# Designing a minibinder against nascent polypeptide-associated complex protein

A glutamine on one of the target's β-strands is the landmark of this site: in the starting model, polar and nonpolar binder side chains alike gather around it. The target is the nascent polypeptide-associated complex protein from a TACK group archaeon, possibly just one domain of it, and the binder is an 87-residue helical miniprotein.

Target sequence: MKKISSRELRRMIKKMGIESMEQLDIEYVEFHYKDGRITRIVNPNVSKIVVAGNTTYQIVGEEEDIEKEEVKEFPEEDIKLVMEQANVDREIAIKALELTNGDIAEAILALKEGGLSGK

Starting binder: SLSEEERKEKREKIKSILKELVKELRKSGEFSEIVEKMNDELIEKIADYIMDEDPMEYVKLIKKTIKDEDGRNFLLSIVNALFILFN

Computed backbone of the complex, before any changes:
Amino acid sequence: MKKISSRELRRMIKKMGIESMEQLDIEYVEFHYKDGRITRIVNPNVSKIVVAGNTTYQIVGEEEDIEKEEVKEFPEEDIKLVMEQANVDREIAIKALELTNGDIAEAILALKEGGLSGK
Amino acid sequence: SLSEEERKEKREKIKSILKELVKELRKSGEFSEIVEKMNDELIEKIADYIMDEDPMEYVKLIKKTIKDEDGRNFLLSIVNALFILFN
Repeated sequence: MKKISSRELRRMIKKMGIESMEQLDIEYVEFHYKDGRITRIVNPNVSKIVVAGNTTYQIVGEEEDIEKEEVKEFPEEDIKLVMEQANVDREIAIKALELTNGDIAEAILALKEGGLSGK
Repeated sequence: SLSEEERKEKREKIKSILKELVKELRKSGEFSEIVEKMNDELIEKIADYIMDEDPMEYVKLIKKTIKDEDGRNFLLSIVNALFILFN
């Protein structure tokens, strides 16, 4: 990133107490709350600003609630099919579908061959 | 909470800083798009959005107005820093 060449502008910024400023190229930000809630901001505007020795981040964007596990995107019938064909619990079936991007046949195959070391 | 006079004083200070910014960029020849497009109307809107604590609006406004990536990032950094300093 190019530095500001103007001496007077740099002096003005420093006089305000701003030691550094940077725009961060961030795809998304997630907040993992202590109560288990997760929120996400996609394509945020993020500035890293150092003021009076303190690093501060300003994040601007539309916040949305998400579930901690995004595995509920699979149809219930797909989950049940993996459970039945691979003889596994629901949680294991969902994890297999996640790892195979929703491919039922691949999920079943992986579970039968023991290629998924999920707990 | 701030009195109406304190808010007005802060808003005027923000506008003064932004006007000085444009003046210095004009002298240096850096970020010509900012110099060309940061008129009094835009400065007023940015100051209002800062004082109204509405950063989504000044981010949208700056992205709509300044198309050069380097200039846009610089202006966003400054305005975000002003938001922190005055709020």

All structures and binding effects described here come from computation, not experiment.

The glutamine is target Q58, on a strand surface that includes N45, S47, I49 and V60. Nearby, a target helix presents L9, M12, I13 and M16. Binder helix 1 lies against that helix, helix 4 meets V60, and helix 5 spans both surfaces. Mutations are always in the binder, and each mutant is compared with the baseline, the best design so far.

## 1. I78F

With I78F, predicted binding is stronger. In helix 5, the isoleucine packs against target I13 and M21. Phenylalanine keeps both and also reaches M12. Flexible methionine side chains mould well around aromatic rings, so the larger residue probably fills this nonpolar patch more completely. Nearby, binder L76 and S77 settle against target Q23, although S77 gives up a hydrogen bond to it. I78F enters the baseline.

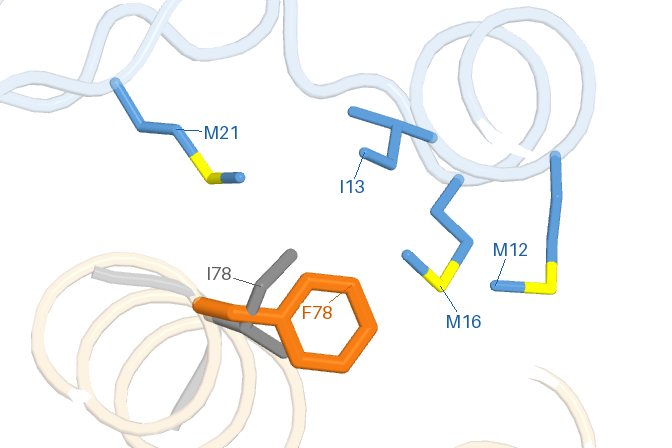
I78F, with the old side chain in gray, the new one in orange, and target M12, I13, M16 and M21 in blue. The close-ups each come from a single predicted structure, whose polar contacts are dashed; only those that persist from model to model count as bonds in the text.

## 2. P55A

P55A underperforms badly in silico. The proline, in helix 4, rests on target V60, whereas the mutant has no reliable bound arrangement from which to read contacts. Proline offers both a nonpolar ring and a constrained backbone, and either might help seat this helix. The baseline keeps P55.

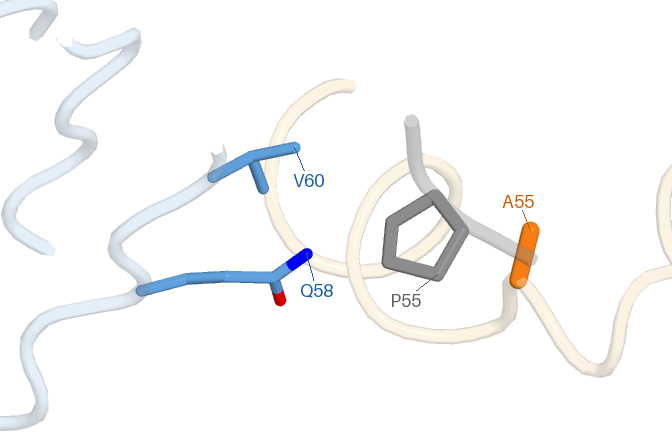
P55A laid onto the baseline pose, with target Q58 and V60.

## 3. D70Y and I84Y

Together, D70Y and I84Y leave predicted binding about the same. Both lie in helix 5. Position 70 only grazes the target's N-terminus, at K3 before and K2 after. I84 packs against target I49, T56 and Q58, while tyrosine keeps T56 and exchanges the others for V51. The ring seems to shift the packing without improving it, and neither mutation is kept.

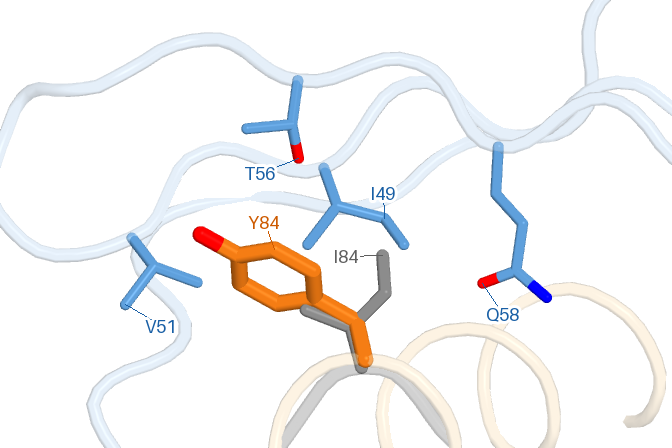
I84Y with target I49, V51, T56 and Q58.

## 4. E24I, S32K and I84V

The combination of E24I, S32K and I84V is predicted to strengthen binding. In helix 1, E24 hydrogen-bonds to target S6 and lies against E8 and L9. Isoleucine loses the hydrogen bond but extends the packing to M12. It also removes a negative charge beside target E8, which now forms a salt bridge with binder K27. Target L9 changes partners, losing binder L21 and L25 and gaining F74.

Position 32, in helix 2, has no lasting target contact either way, and V84 retains the partners of I84. The contacts make E24I a plausible contributor, but its effect is not isolated. All three mutations join the baseline.

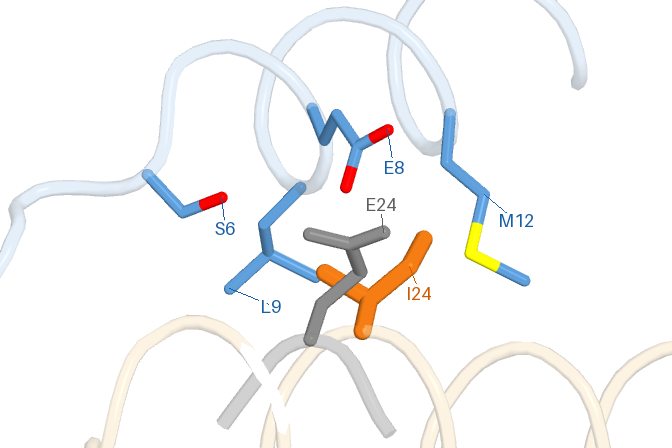
E24I with target S6, E8, L9 and M12.

## 5. L21I, L76V and V84A

Predicted binding is much weaker with L21I, L76V and V84A. In helix 1, I21 makes firmer contact with target M12 than the leucine does, but both helix 5 side chains shrink. V76 only brushes target Q23 and N45, where leucine packs on Q23. A84 lets go of target I49 and T56 and scarcely reaches Q58.

Binder S77 gains a hydrogen bond to Q23, but N80 loses its bond to Q58, and L82 and L85 leave target M16. A general loosening of helix 5 is a reasonable explanation, though no single mutation can be blamed. The baseline stands.

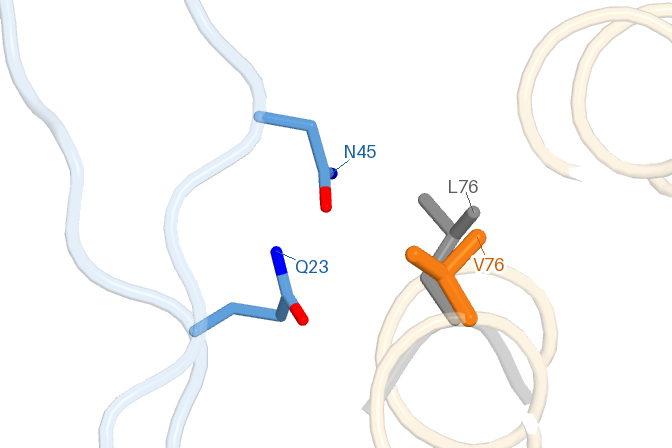
L76V with target Q23 and N45.

## 6. M56L

M56L makes no appreciable difference in silico. This helix 4 residue packs on target V60 in both forms, while its neighbor in the target loop changes from G61 to E62. Either nonpolar side chain appears adequate to cover the valine. M56 stays.

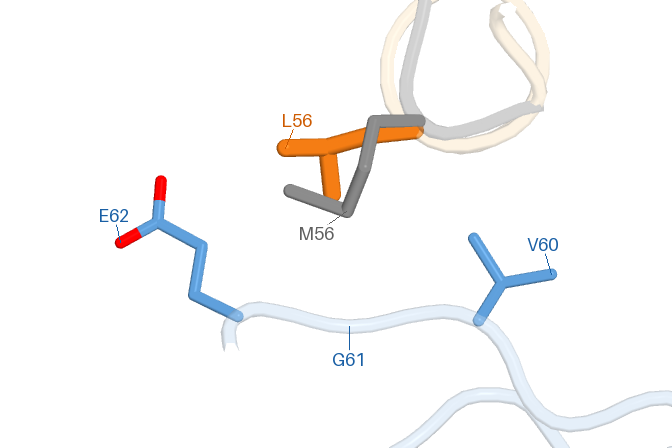
M56L with target V60, G61 and E62.

## 7. Y58V

Y58V is predicted to weaken binding. From helix 4, binder Y58 hydrogen-bonds to target Q58. Valine is short, has no polar group, and makes no lasting contact with the target. Binder N80 also loses its bond to Q58, and L82 comes away from target M16. The tyrosine's reach and hydroxyl probably help hold this part of the interface together, and the baseline retains it.

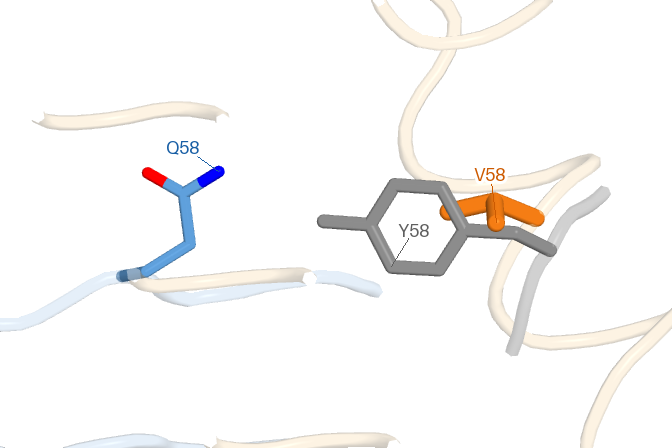
Binder Y58V with target Q58.

## 8. N73D and N80A

The mutant carrying N73D and N80A outperforms the baseline in silico. Position 73, in helix 5, touches target Q23 as either residue. Further along the helix, N80 hydrogen-bonds to target N45, S47 and Q58. Alanine gives up that network and packs against I49. Binder S77 gains contact with target E22, while F83 eases away from Q58.

Hydrogen bonds at an interface must repay the cost of stripping water from their polar groups, and those of N80 may not do so. A small alanine, which also favors helices, may fit more easily. A contribution from D73 cannot be excluded, and both mutations are carried forward.

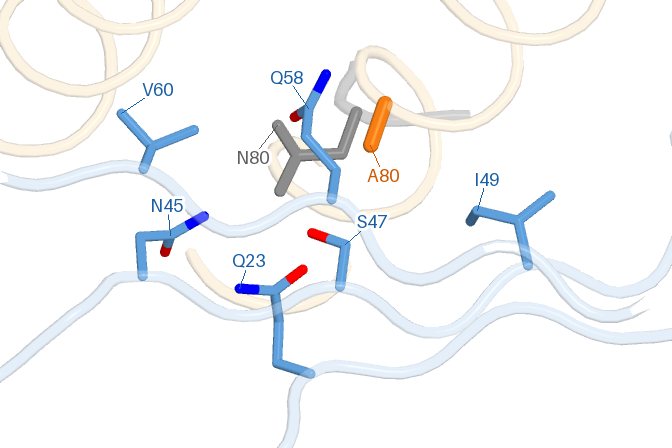
N80A with target Q23, N45, S47, I49, Q58 and V60.

## 9. P55A

On the updated baseline, P55A again makes predicted binding far weaker. The proline's packing on target V60 gives way to a complex that cannot be modelled with confidence. The mutations adopted since mutant 2 evidently do not offset this substitution, so P55 remains.

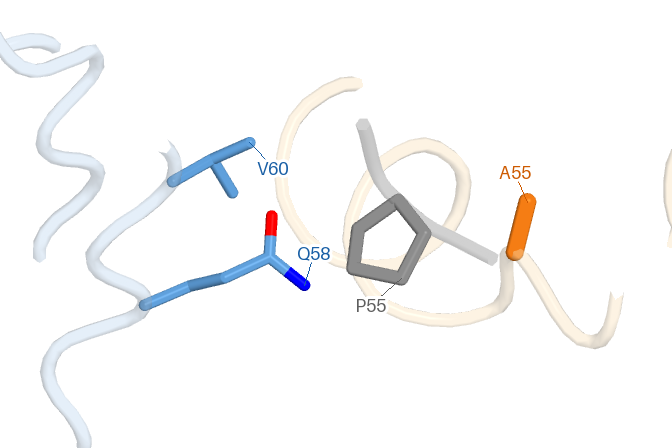
P55A superimposed on the baseline pose, with target Q58 and V60.

## 10. I46L

Predicted binding is essentially unchanged by I46L. Neither side chain at this helix 3 position holds a contact with the target, as one would expect for a conservative swap away from the interface. Binder D70 picks up contact with target K2 without evident benefit. The mutation is not adopted.

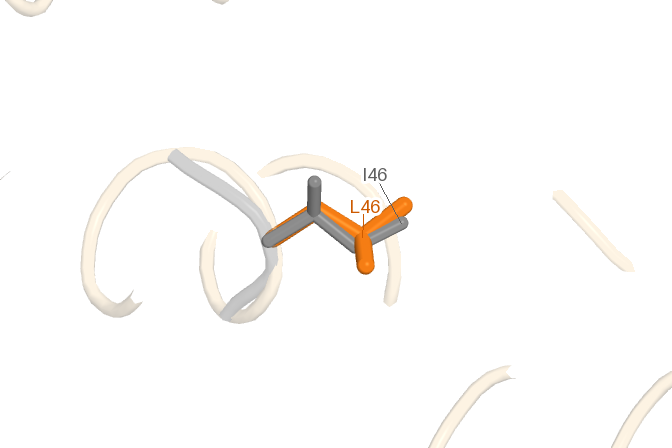
I46L, with no target residue near enough to draw.

## 11. Y49A and F83S

Y49A and F83S together perform about as well as the baseline in silico. Binder position 49, in helix 3, is away from the target before and after. Position 83, in helix 5, only skims target Q58 as either phenylalanine or serine. Two aromatic rings can apparently be spared because neither covers much target surface. The baseline does not change.

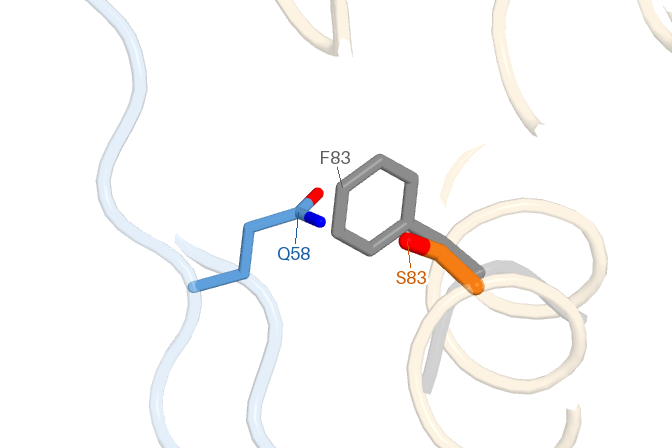
F83S with target Q58.

## 12. K10A, L76T and F83S

With K10A, L76T and F83S, predicted binding holds roughly steady. Position 10, in helix 1, has no stable target partner, and S83 now drifts clear of target Q58. T76 preserves the leucine's packing on target Q23. Binder S77 loses its backbone hydrogen bond to Q23, while P55 gains contact with Q58.

Threonine is about the size of valine, so a shorter residue at 76 is not enough in itself to explain mutant 5, although the baselines differ. None of these mutations is kept.

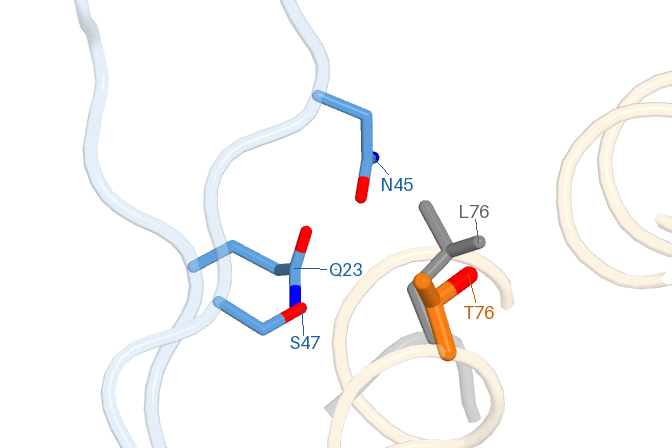
L76T with target Q23, N45 and S47.

## 13. E69K

E69K has little effect on predicted binding. The charge reversal falls in helix 5, at a position where neither residue engages the target. Binder S77 trades packing against target Q23 for hydrogen bonds to it, and L82 loses target M16. These shifts appear to be minor or to cancel, and E69 stays.

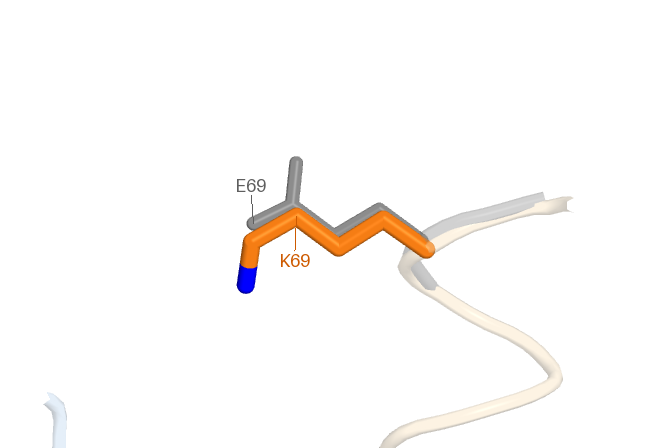
E69K, with no target residue close enough to show.

## 14. E5K and P55A

Combining E5K with P55A is predicted to weaken binding greatly. In the baseline, binder E5 in helix 1 is off the interface and P55 lies on target V60. The mutant yields no trustworthy pose. P55A alone does the same on this baseline, so there is no need to invoke E5K. Both are discarded.

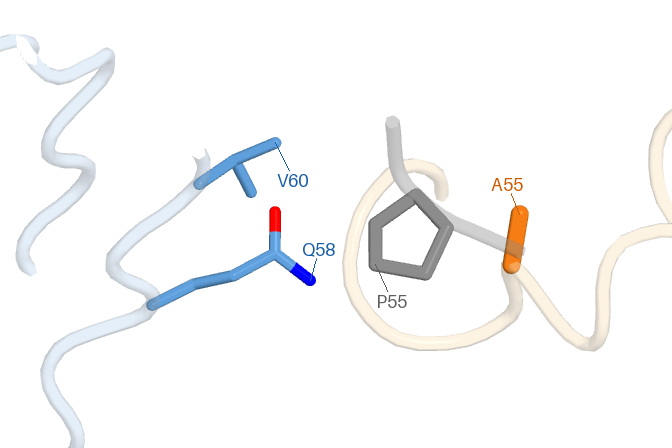
P55A overlaid on the baseline pose, with target Q58 and V60.

## 15. P55A and G71D

P55A paired with G71D roughly matches the baseline in silico. A55 makes only glancing contact with target Q58 and V60, and position 71, in helix 5, has no steady target partner as either residue. Binder F74 gains target I13, and S77 switches from packing on Q23 to hydrogen bonding with it.

Comparison with mutant 9 suggests that G71D offsets the loss of proline, although the contacts do not explain how. Replacing a flexible glycine might steady helix 5, or the predicted pose may simply be sensitive to small changes. Proline is thus not indispensable in every context, but the baseline stays as it is.

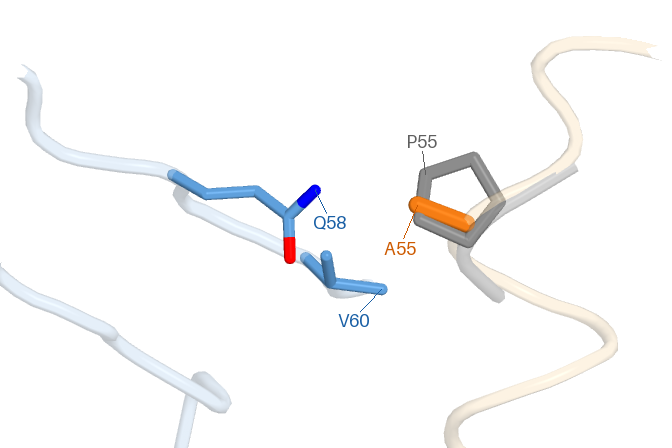
P55A with target Q58 and V60.

## 16. S28Y and A81N

S28Y with A81N underperforms by a wide margin in silico. In helix 1, Y28 reaches target S6 and E8, which the serine does not. In helix 5, N81 keeps the alanine's neighbors, target I18 and I49, but places a polar amide against nonpolar side chains that cannot hydrogen-bond with it.

Binder S77 loses its packing on target E22 and Q23 and its backbone bond to Q23, though it gains another hydrogen bond to that residue. Crowding and poor polar burial at 81 may displace the helix, but the tyrosine could also contribute. Neither mutation is retained.

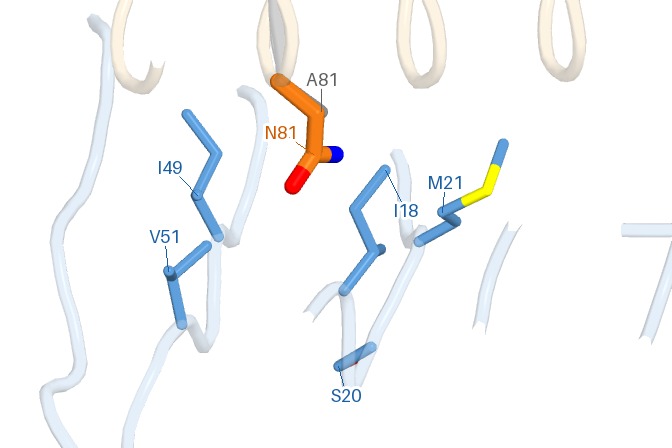
A81N with target I18, S20, M21, I49 and V51.

## The resulting design

The best design is mutant 8, which carries E24I, S32K, N73D, I78F, N80A and I84V. Its predicted binding is much stronger than that of the starting design, and its interface is modelled with confidence.

Final binder: SLSEEERKEKREKIKSILKELVKILRKSGEFKEIVEKMNDELIEKIADYIMDEDPMEYVKLIKKTIKDEDGRDFLLSFVAALFVLFN

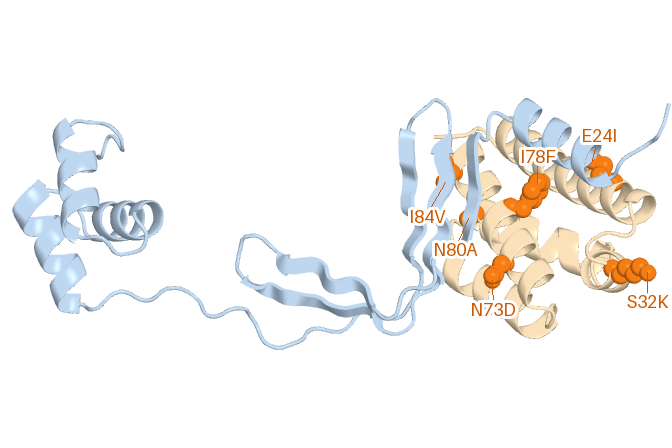
The whole final complex, with the target in pale blue, the binder in pale orange, and side chains that differ from the start as orange spheres.

## What this target wants from a binder

The predictions favor nonpolar coverage of the target's methionine-rich surface. The clearest single gain is an aromatic ring at binder position 78, which finally sits against target M12, M16 and M21. Binder I17, F74, L82 and L85 extend this packing. A nonpolar residue at 24 appears preferable to an acid beside target E8.

Against target I49, the favored design has small alanines at binder positions 80 and 81 and a valine at 84, although the evidence here comes from combined mutations. Helix 4 covers target V60 with P55, V59, and methionine or leucine at 56. Among polar contacts, binder Y58 bonding to target Q58 has the most direct support, while binder S77 and E30 engage target Q23 and S5/S6, respectively.

The predictions argue against replacing P55 with alanine on its own or shortening Y58 to valine. Less certainly, they disfavor an amide at 81 and alanine at 84. Changes at binder positions with little or no target contact, such as 46, 49, 69 and 83, bring no predicted gain.